The target is the bacterial tRNA threonylcarbamoyladenosine biosynthesis protein TsaE.

Target sequence: MITTTCSMESEVYSSCSEDETHAVAAHFASRLEKGDIVTLSGDLGAGKTEFVRGICNYFDVEDIVSSPTFSIINVYTGRFRSGDAVRIVHVDLYRLKSKDELKTIGLEEWLALPDAIKLIEWPEKANGFLSQQHYHVEIRTLPGLEDRRKICISVVNAPCLGHVQK

Starting minibinder sequence: GTIYPIIDAGKGIIYYIEKEEDGDFRVSSENDITEEDAEDAFEEVLIIDEELNEQVEIDGVSEEYDDDGERYFDVRVRRKKQ

This is the structural model for those sequences.
């Protein structure tokens, strides 16, 4: 899990279906720009890949979107609402066993791509590689509410002491 | 500060709920919504926030306007008895 002591803002969403998870993802995706990094955490089956599908749907990705558990990295082509093309780099770190493997796949180079949106599942495996400001999405199930998800979205590694406002 | 953007995917309406300094909650939307809509949206927050649900209940809802003239609903809460 990648956390910091400085989280400036957070949003908490509710979802009780795949359609609602896709709607939450689309609302969030509308703020994404080239270069942005999004990390996604949650237990197996919590809905991380469904959330990624929702983001990809927003960007009109025509590729079949599935977790790249074997390949570790998939790259899709999508479009902003303006029509401008965007690359989406979908990373799943579930199977990684060591930090040496992170260097082998070139994770730092993928994260640094200025013209791509990067979506990282299981970011806990990449501790030490995510120092940039990025979005974090945490998806939790709720005991006793089988279809319900609590989806928390926050900004990580944002400057928190430099604000002098109103 | 935590914001709860409650999405009604069927209607395409987003309700923005946030806690105010006095402990009450503000509900707003870019769409025209009713007092009942605002109350229903806040009840969704209680579903996903178990700690809050154990501590408070709705005491009233009223239409308000901020300093810029933007419309919102004030959801007043009170501590649950026992």
């Amino acid at each position: 899990m990648i956390t910091t002591t400085c989280s400036m803002e957070s949003e908490v969403y509710s979802s009780c279906s795949e359609d609602e998870t896709h709607a939450v993802a689309a609302h969030f995706a509308s703020r994404l720009e080239k270069g942005d990094i999004v990390t996604l955490s949650g237990d197996l089956g919590a809905g991380k890949t469904e959330f990624v599908r929702g983001i990809c749907n927003y960007f009109d990705v025509e590729d079949i979107v599935s977790s790249p558990t074997f390949s570790i990295i998939n790259v899709y082509t999508g479009r902003f609402r303006s029509g401008d093309a965007v690359r989406i780099v979908h990373v799943d770190l579930y199977r990684l066993k060591s930090k040496d493997e992170l260097k082998t796949i070139g994770l730092e180079e993928w994260l640094a791509l200025p013209d791509a949106i990067k979506l990282i599942e299981w970011p806990e495996k990449a501790n030490g590689f995510l120092s940039q400001q990025h979005y974090h999405v945490e998806i939790r199930t709720l005991p006793g509410l089988e279809d319900r998800r609590k989806i928390c979205i926050s900004v990580v590694n944002a400057p928190c002491l430099g604000h002098v406002q109103k | 500060g935590t914001i709860y953007p409650i999405i009604d995917a069927g209607k395409g309406i987003i309700y923005y709920i946030e806690k105010e300094e006095d402990g009450d909650f503000r509900v707003s939307s870019e769409n025209d919504i009713t007092e009942e809509d605002a109350e229903d949206a806040f009840e969704e927050v209680l579903i996903i926030d178990e700690e809050l649900n154990e501590q408070v209940e709705i005491d009233g809802v009223s239409e308000e306007y901020d300093d810029d003239g933007e419309r919102y609903f004030d959801v007043r809460v009170r501590r649950k008895k026992q």

All structures and outcomes here are computed rather than measured, so read every effect on binding as a prediction.

## Mutant 1: Gly1Ser and Pro5Val

With Gly1Ser and Pro5Val in its first strand, the binder outperforms the starting design in silico. Gly1 only grazes the target, whereas Ser1 makes a backbone hydrogen bond with target Ser10. Val5 keeps proline's contacts with target Glu11 and Tyr13 and adds a backbone hydrogen bond with Val12. Proline has no amide hydrogen to donate, so replacing it plausibly extends the pairing between binder and target strands, although neither change is tested alone. Binder Glu44 loses its hydrogen bond to target Ser14. This mutant becomes the current lead.

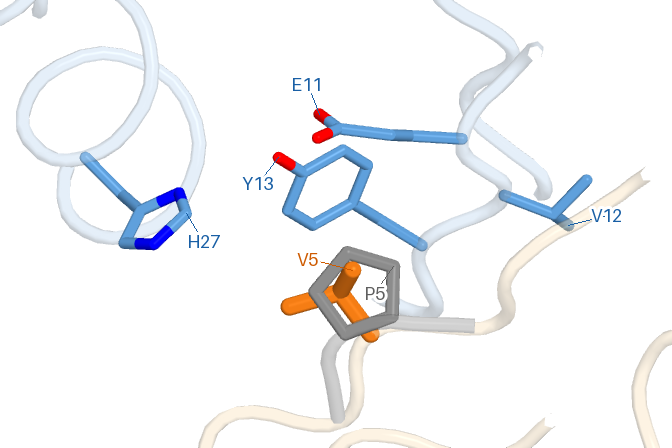
Pro5Val, with the old side chain in gray, the new one in orange, and target Glu11, Val12, Tyr13 and His27 in blue. Only one of the repeated predictions is pictured each time, with dashes for its possible hydrogen bonds; some don't hold up in repeat predictions, and the text doesn't count them.

## Mutant 2: Thr2Leu and Ile48Ser

Thr2Leu with Ile48Ser ranks far lower than the current lead and is dropped. In the lead, Thr2 rests against target Val12, while Ile48, in the binder's first helix, sits against target Ser14, Leu142 and Arg148. The mutant cannot be placed reliably on the target. A small, polar serine probably leaves Ile48's patch uncovered, but Leu2 may share the blame.

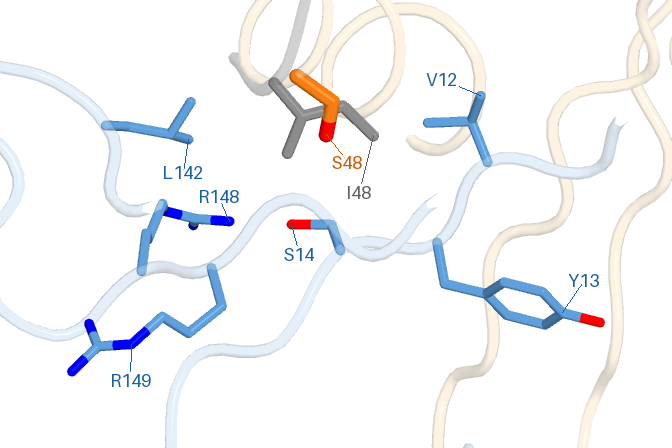
Ile48Ser near target Ser14, Leu142 and Arg148.

## Mutant 3: Ile3Arg

Ile3Arg is predicted to be neutral, so the lead keeps Ile3. Either residue lets this first-strand position make backbone hydrogen bonds with target Ser10 and Val12. Arginine also lies against target Glu11 and forms a salt bridge with it, while binder Thr2 loses contact with target Val12. Exposed salt bridges often add little, because both charges are already well solvated by water.

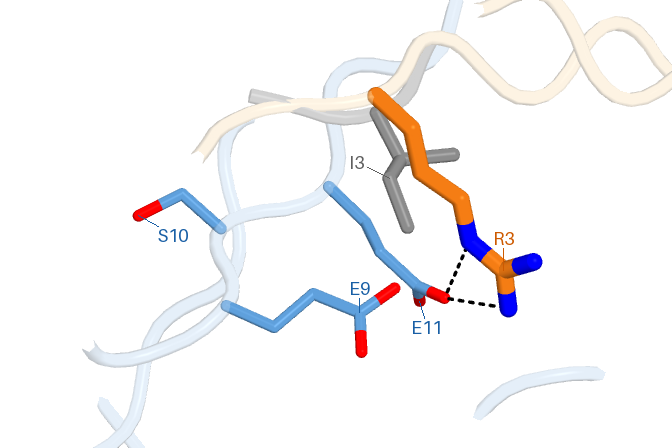
Ile3Arg beside target Glu9, Ser10 and Glu11.

## Mutant 4: Ala9Met

The Ala9Met mutant is predicted to bind more tightly than the current lead. In that lead, Ala9, in the loop after the first strand, has no lasting contact with the target. Methionine reaches Asp19, Glu20 and Ala23 on a target helix, and its long, flexible side chain seems suited to covering the alanine methyl group and the carbon portions of the two acids. Binder Glu44 also regains its contact and hydrogen bond with target Ser14. Met9 is carried forward.

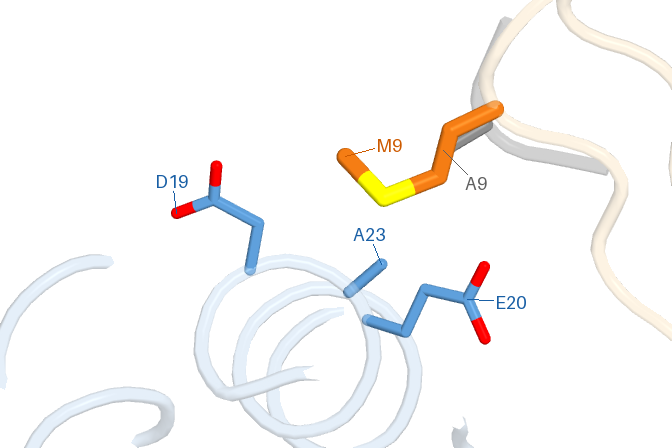
Ala9Met with target Asp19, Glu20 and Ala23.

## Mutant 5: Glu44Phe

Glu44Phe is strongly disfavored by the calculation and is not kept. From the binder's first helix, Glu44 hydrogen-bonds to target Ser14 and forms a salt bridge with target Arg148. Phenylalanine can do neither, and the mutant has no dependable bound arrangement. The likely problem is a bulky, nonpolar ring at a site suited to a negative charge.

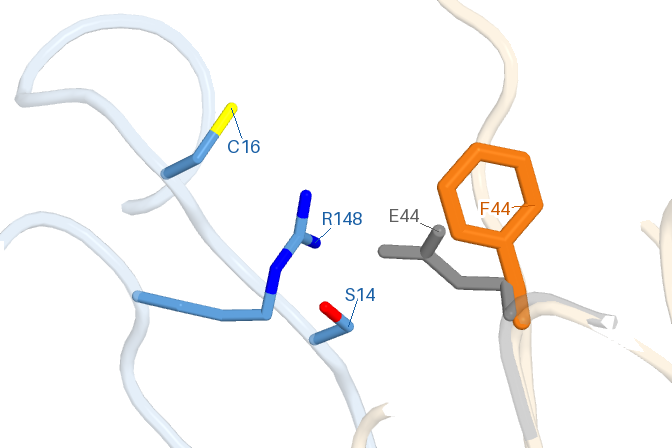
Glu44Phe near target Ser14, Cys16 and Arg148.

## Mutant 6: Ile48Met and Glu50Tyr

Together, Ile48Met and Glu50Tyr underperform the current lead by a wide margin in silico. Met48 still touches target Ser14 but trades Leu142 and Arg148 for Val12 and Tyr13, and binder Glu44 no longer nestles against target Ser14. Position 50, in the second helix, has no persistent target contact with either side chain. The contacts suggest that methionine is a poor substitute for branched isoleucine, though an effect of Tyr50 cannot be excluded. Both changes are discarded.

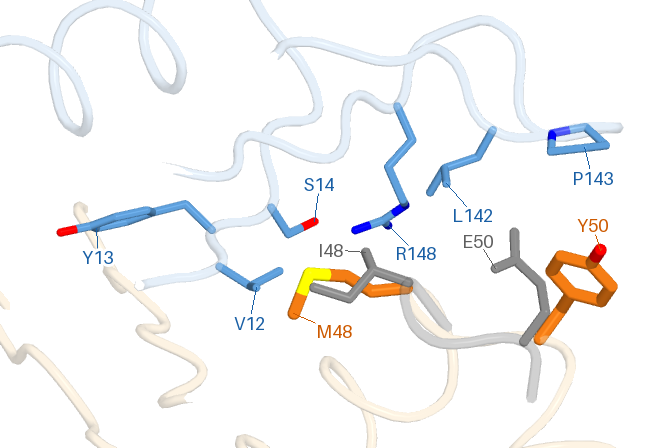
Ile48Met and Glu50Tyr, with target residues including Val12, Tyr13, Ser14, Leu142 and Arg148.

## Mutant 7: Thr2Ile

Thr2Ile ranks about level with the current lead, which stays as it is. Threonine and isoleucine both lean on target Val12. Both branch at the beta carbon and suit a strand, which may be why exchanging a hydroxyl for more hydrocarbon matters so little.

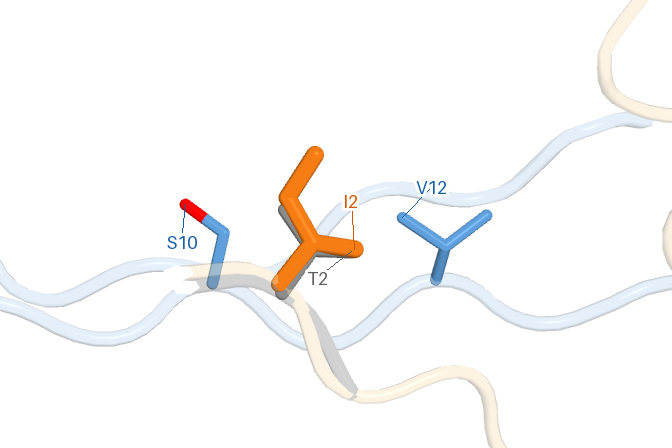
Thr2Ile beside target Ser10 and Val12.

## Mutant 8: Ile3Arg, Val5Leu and Glu44His

Combining Ile3Arg, Val5Leu and Glu44His is predicted to be highly deleterious, and the lead stands. In the lead, Ile3 and Val5 pair with the target strand while Glu44 holds target Ser14 and Arg148. The mutant's placement is too uncertain to assign contacts. Since Ile3Arg alone is neutral in an earlier lead, suspicion falls on the altered shape at position 5 or the lost negative charge at 44, which this mutant cannot separate.

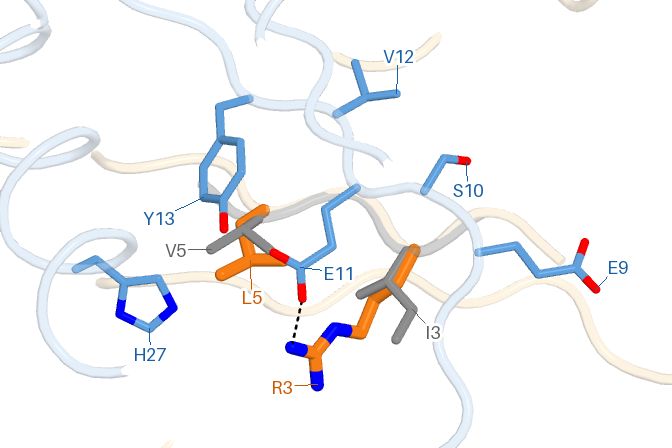
Val5Leu and Ile3Arg with target Glu9 through Tyr13 and His27.

## Mutant 9: Glu44His

On its own, Glu44His ranks far lower than the current lead. Histidine merely brushes target Arg148, and both the salt bridge and the hydrogen bond to target Ser14 disappear. A mostly uncharged ring apparently cannot stand in for the carboxylate. This change could be enough to explain the previous result, leaving the effect of Val5Leu unknown. Glu44 stays.

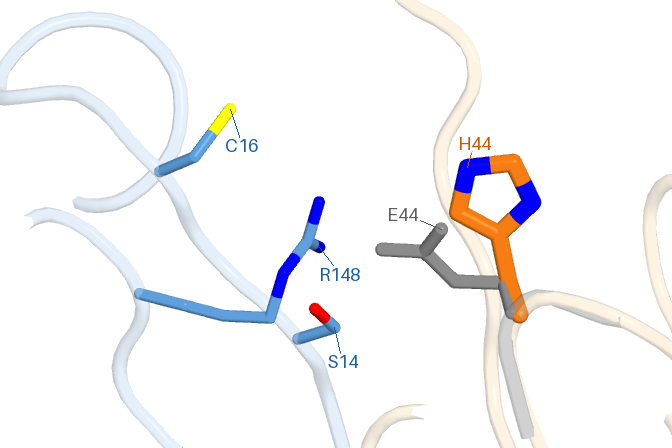
Glu44His near target Ser14, Cys16 and Arg148.

## Mutant 10: Ile3Asn, Met9Lys and Ile48Trp

The mutant carrying Ile3Asn, Met9Lys and Ile48Trp is predicted to bind much more weakly and is set aside. No trustworthy complex emerges, and three contact sites are altered at once: Ile3 along the target strand, Met9 on the target helix, and Ile48 against target Ser14, Leu142 and Arg148. Asparagine is a poorer strand former, lysine adds a charge, and tryptophan may be too large. Any of these could contribute.

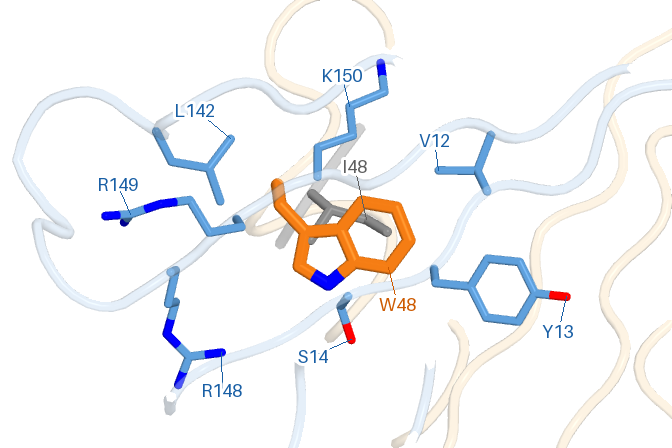
Ile48Trp among target residues including Ser14, Leu142, Arg148 and Lys150.

## Mutant 11: Ser1Arg, Val5Ile and Met9Tyr

Ser1Arg, Val5Ile and Met9Tyr jointly underperform in silico, so none is retained. In the current lead, Ser1 has backbone hydrogen bonds with target Met8 and Ser10, but Arg1 pairs only with Ser10. Ile5 preserves valine's contacts and also reaches target His27. Tyr9 touches target Glu20 and Ala23 but misses Asp19. The losses at positions 1 and 9 may outweigh the added contact at 5.

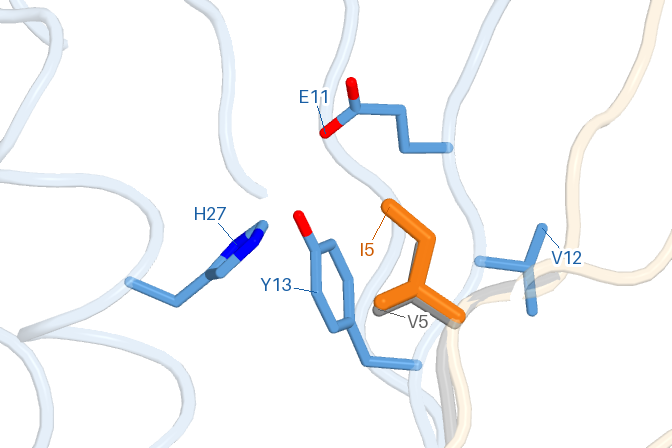
Val5Ile with target Glu11, Val12, Tyr13 and His27.

## Mutant 12: Ile3Asn and Tyr4Val

The pair Ile3Asn and Tyr4Val is heavily disfavored by the calculation, leaving the lead unchanged. In the lead, Ile3 touches target Glu9 and pairs with the backbone of Ser10 and Val12, while Tyr4 lies against target Val12. The mutant has no well-defined position on the target. Valine may cover less than the aromatic ring, and asparagine may loosen the strand, but their shares are unresolved.

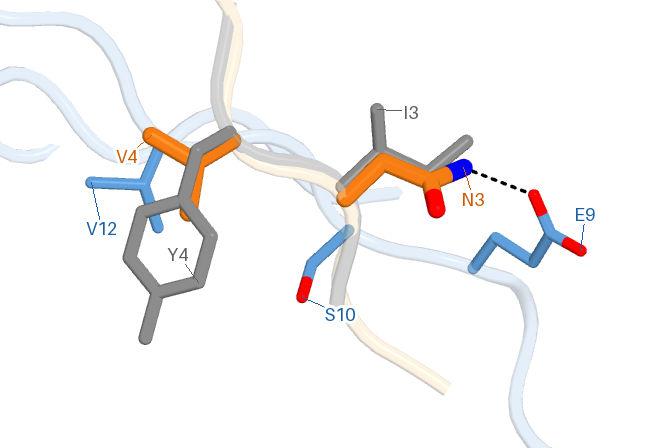
Ile3Asn and Tyr4Val beside target Glu9, Ser10 and Val12.

## Mutant 13: Ile3Arg, Asp49Glu and Asp74Thr

As a set, Ile3Arg, Asp49Glu and Asp74Thr are predicted to be beneficial. Arg3 keeps the backbone pairing and exchanges a contact with target Glu9 for a salt bridge with Glu11. In the loop after the first helix, Asp49 has no stable target partner, whereas glutamate, one methylene longer, forms a salt bridge with target Lys150. Binder Ile48 now touches Lys150 too, although Glu44 loses its close fit against target Ser14. Position 74, in the fifth strand, makes no regular target contact before or after.

Given the earlier neutral result for Ile3Arg, Glu49 is a tempting explanation, but no mutant isolates it. All three changes enter the current lead.

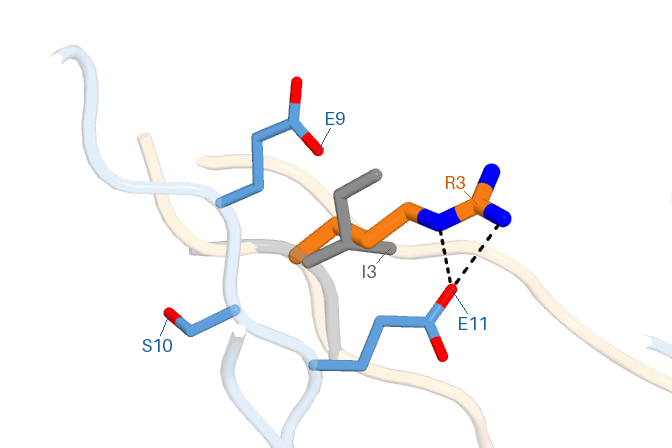
Ile3Arg with target Glu9, Ser10 and Glu11.

## Mutant 14: Arg3Asn, Met9Phe and Glu20Asp

With Arg3Asn, Met9Phe and Glu20Asp, the binder ranks lower and does not replace the current lead. Asn3 retains the backbone hydrogen bonds but gives up the salt bridge with target Glu11. Phe9, like tyrosine before it, contacts target Glu20 and Ala23 without Asp19. Nearby, binder Ile7 loses target Ala23, Val24 and His27, suggesting a poorer fit along the target helix. The binder's own residue 20, in its second strand, has no consistent target contact in either form.

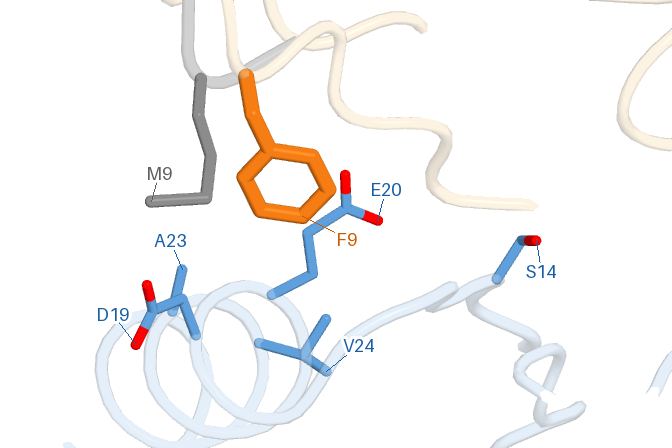
Met9Phe near target Ser14, Asp19, Glu20, Ala23 and Val24.

## Mutant 15: Tyr4Leu, Met9His and Ile48Val

Introducing Tyr4Leu, Met9His and Ile48Val gives a mutant predicted to bind far more weakly, and it is dropped. In the lead, Tyr4 covers target Val12, Met9 meets the target helix, and Ile48 contacts target Ser14, Leu142, Arg148 and Lys150. The modeled mutant complex is too uncertain to interpret. Smaller side chains at 4 and 48 and a more polar one at 9 may together remove too much nonpolar contact.

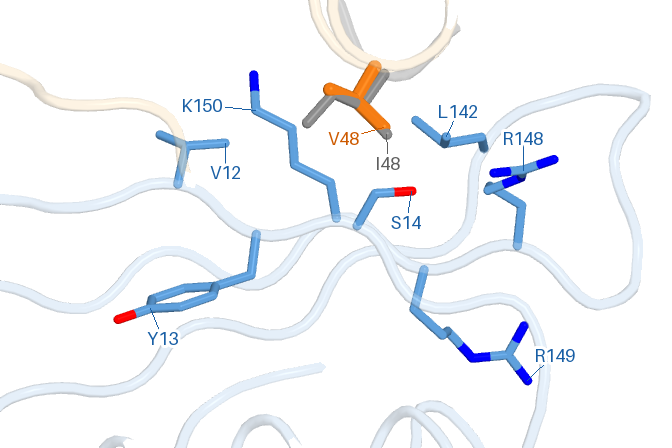
Ile48Val among target residues including Ser14, Leu142, Arg148 and Lys150.

## Mutant 16: Glu44Arg

Glu44Arg underperforms the current lead in silico, so glutamate remains. Reversing the charge replaces the salt bridge to target Arg148 with two positive groups close together. Arg44 does find a new salt bridge with target Glu20. That may explain why the penalty is milder than for phenylalanine or histidine, although those changes are made in an earlier lead.

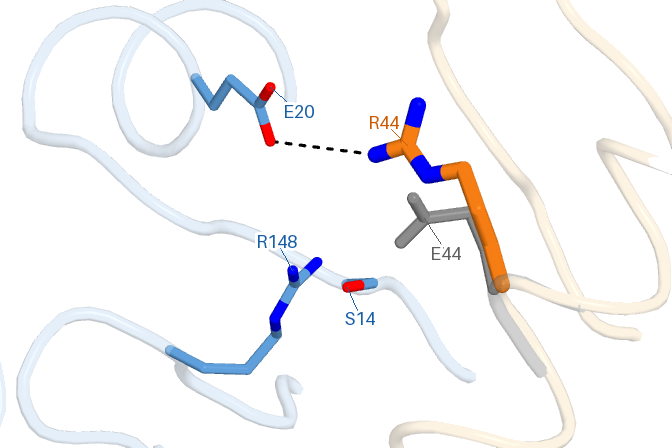
Glu44Arg with target Ser14, Glu20 and Arg148.

## Mutant 17: Asp32Glu

The calculation neither favors nor disfavors Asp32Glu, and the change is not adopted. This binder loop position has no sustained contact with the target as either acid. The same substitution at position 49 reaches a target lysine, but here the extra length finds no partner.

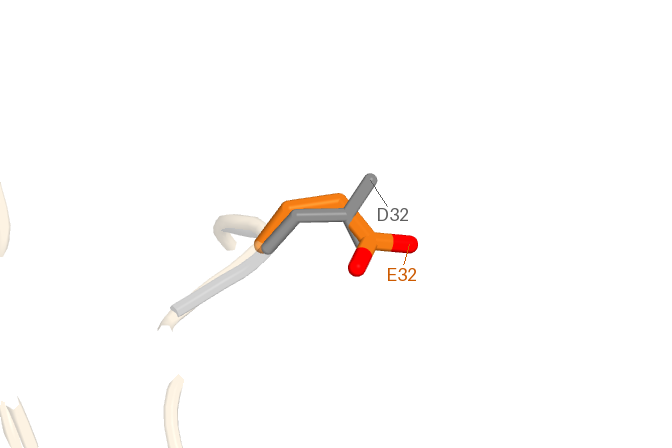
Asp32Glu, with no target residue near enough to be drawn.

## Mutant 18: Thr2Ile and Glu43Arg

Thr2Ile with Glu43Arg is predicted to be neutral, and neither is kept. In the current lead, Thr2 touches target Val12 and hydrogen-bonds to Ser10. Ile2 retains only the Val12 contact, which suggests that the hydrogen bond is dispensable. Position 43 adjoins Glu44 in the first helix but does not durably engage the target with either charge.

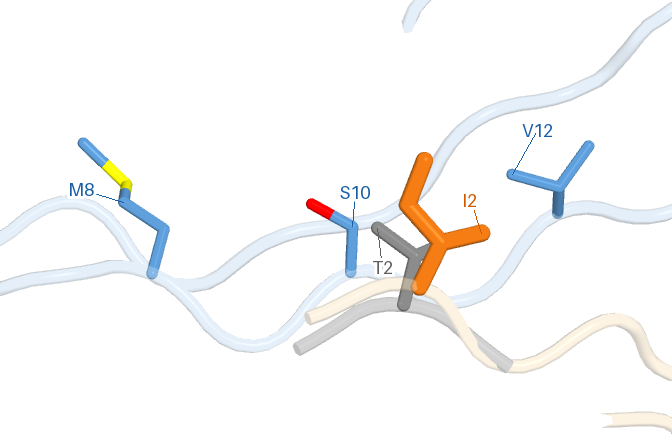
Thr2Ile beside target Met8, Ser10 and Val12.

## The final design

The best design overall is mutant 13, which differs from the start by Gly1Ser, Ile3Arg, Pro5Val, Ala9Met, Asp49Glu and Asp74Thr. It ranks far higher than the starting design, and its interface is predicted with confidence.

Final sequence: STRYVIIDMGKGIIYYIEKEEDGDFRVSSENDITEEDAEDAFEEVLIIEEELNEQVEIDGVSEEYDDDGERYFTVRVRRKKQ

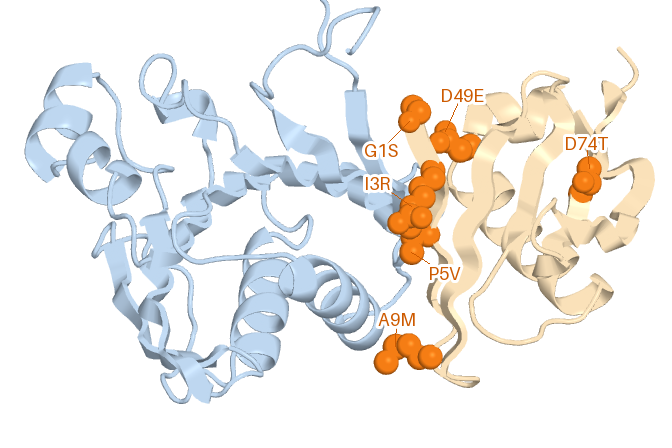
The whole final complex, with the target in pale blue, the binder in pale orange, and side chains that differ from the start as orange spheres.

## What TsaE wants from a binder

The predictions favor a binder strand that pairs with the backbone of target Ser10 and Val12 through positions 3 and 5. Position 5 appears to want a residue that can donate a backbone hydrogen bond, such as valine. Position 3 accepts isoleucine or arginine, and position 2 threonine or isoleucine. Tyr4 covers target Val12, and both mutants that replace it rank far lower, though each carries other changes.

Against the target helix, the favored designs use nonpolar Ile7, which contacts target Ala23, Val24 and His27 as well as Tyr13, and flexible Met9, which spans Asp19, Glu20 and Ala23. Methionine outperforms alanine in silico, while rings and lysine at position 9 appear only in disfavored combinations.

Around target Arg148, the clearest predicted preference is for negatively charged glutamate at binder position 44, where phenylalanine, histidine and arginine are each disfavored. Branched, hydrophobic Ile48 covers target Ser14, Leu142, Arg148 and Lys150, and Glu49 offers Lys150 an opposite charge. Every mutant replacing Ile48 ranks far lower, although none changes it alone. On these predictions, the things to avoid are removing the acid at 44, reshaping the side chain at 48, and interrupting the strand pairing.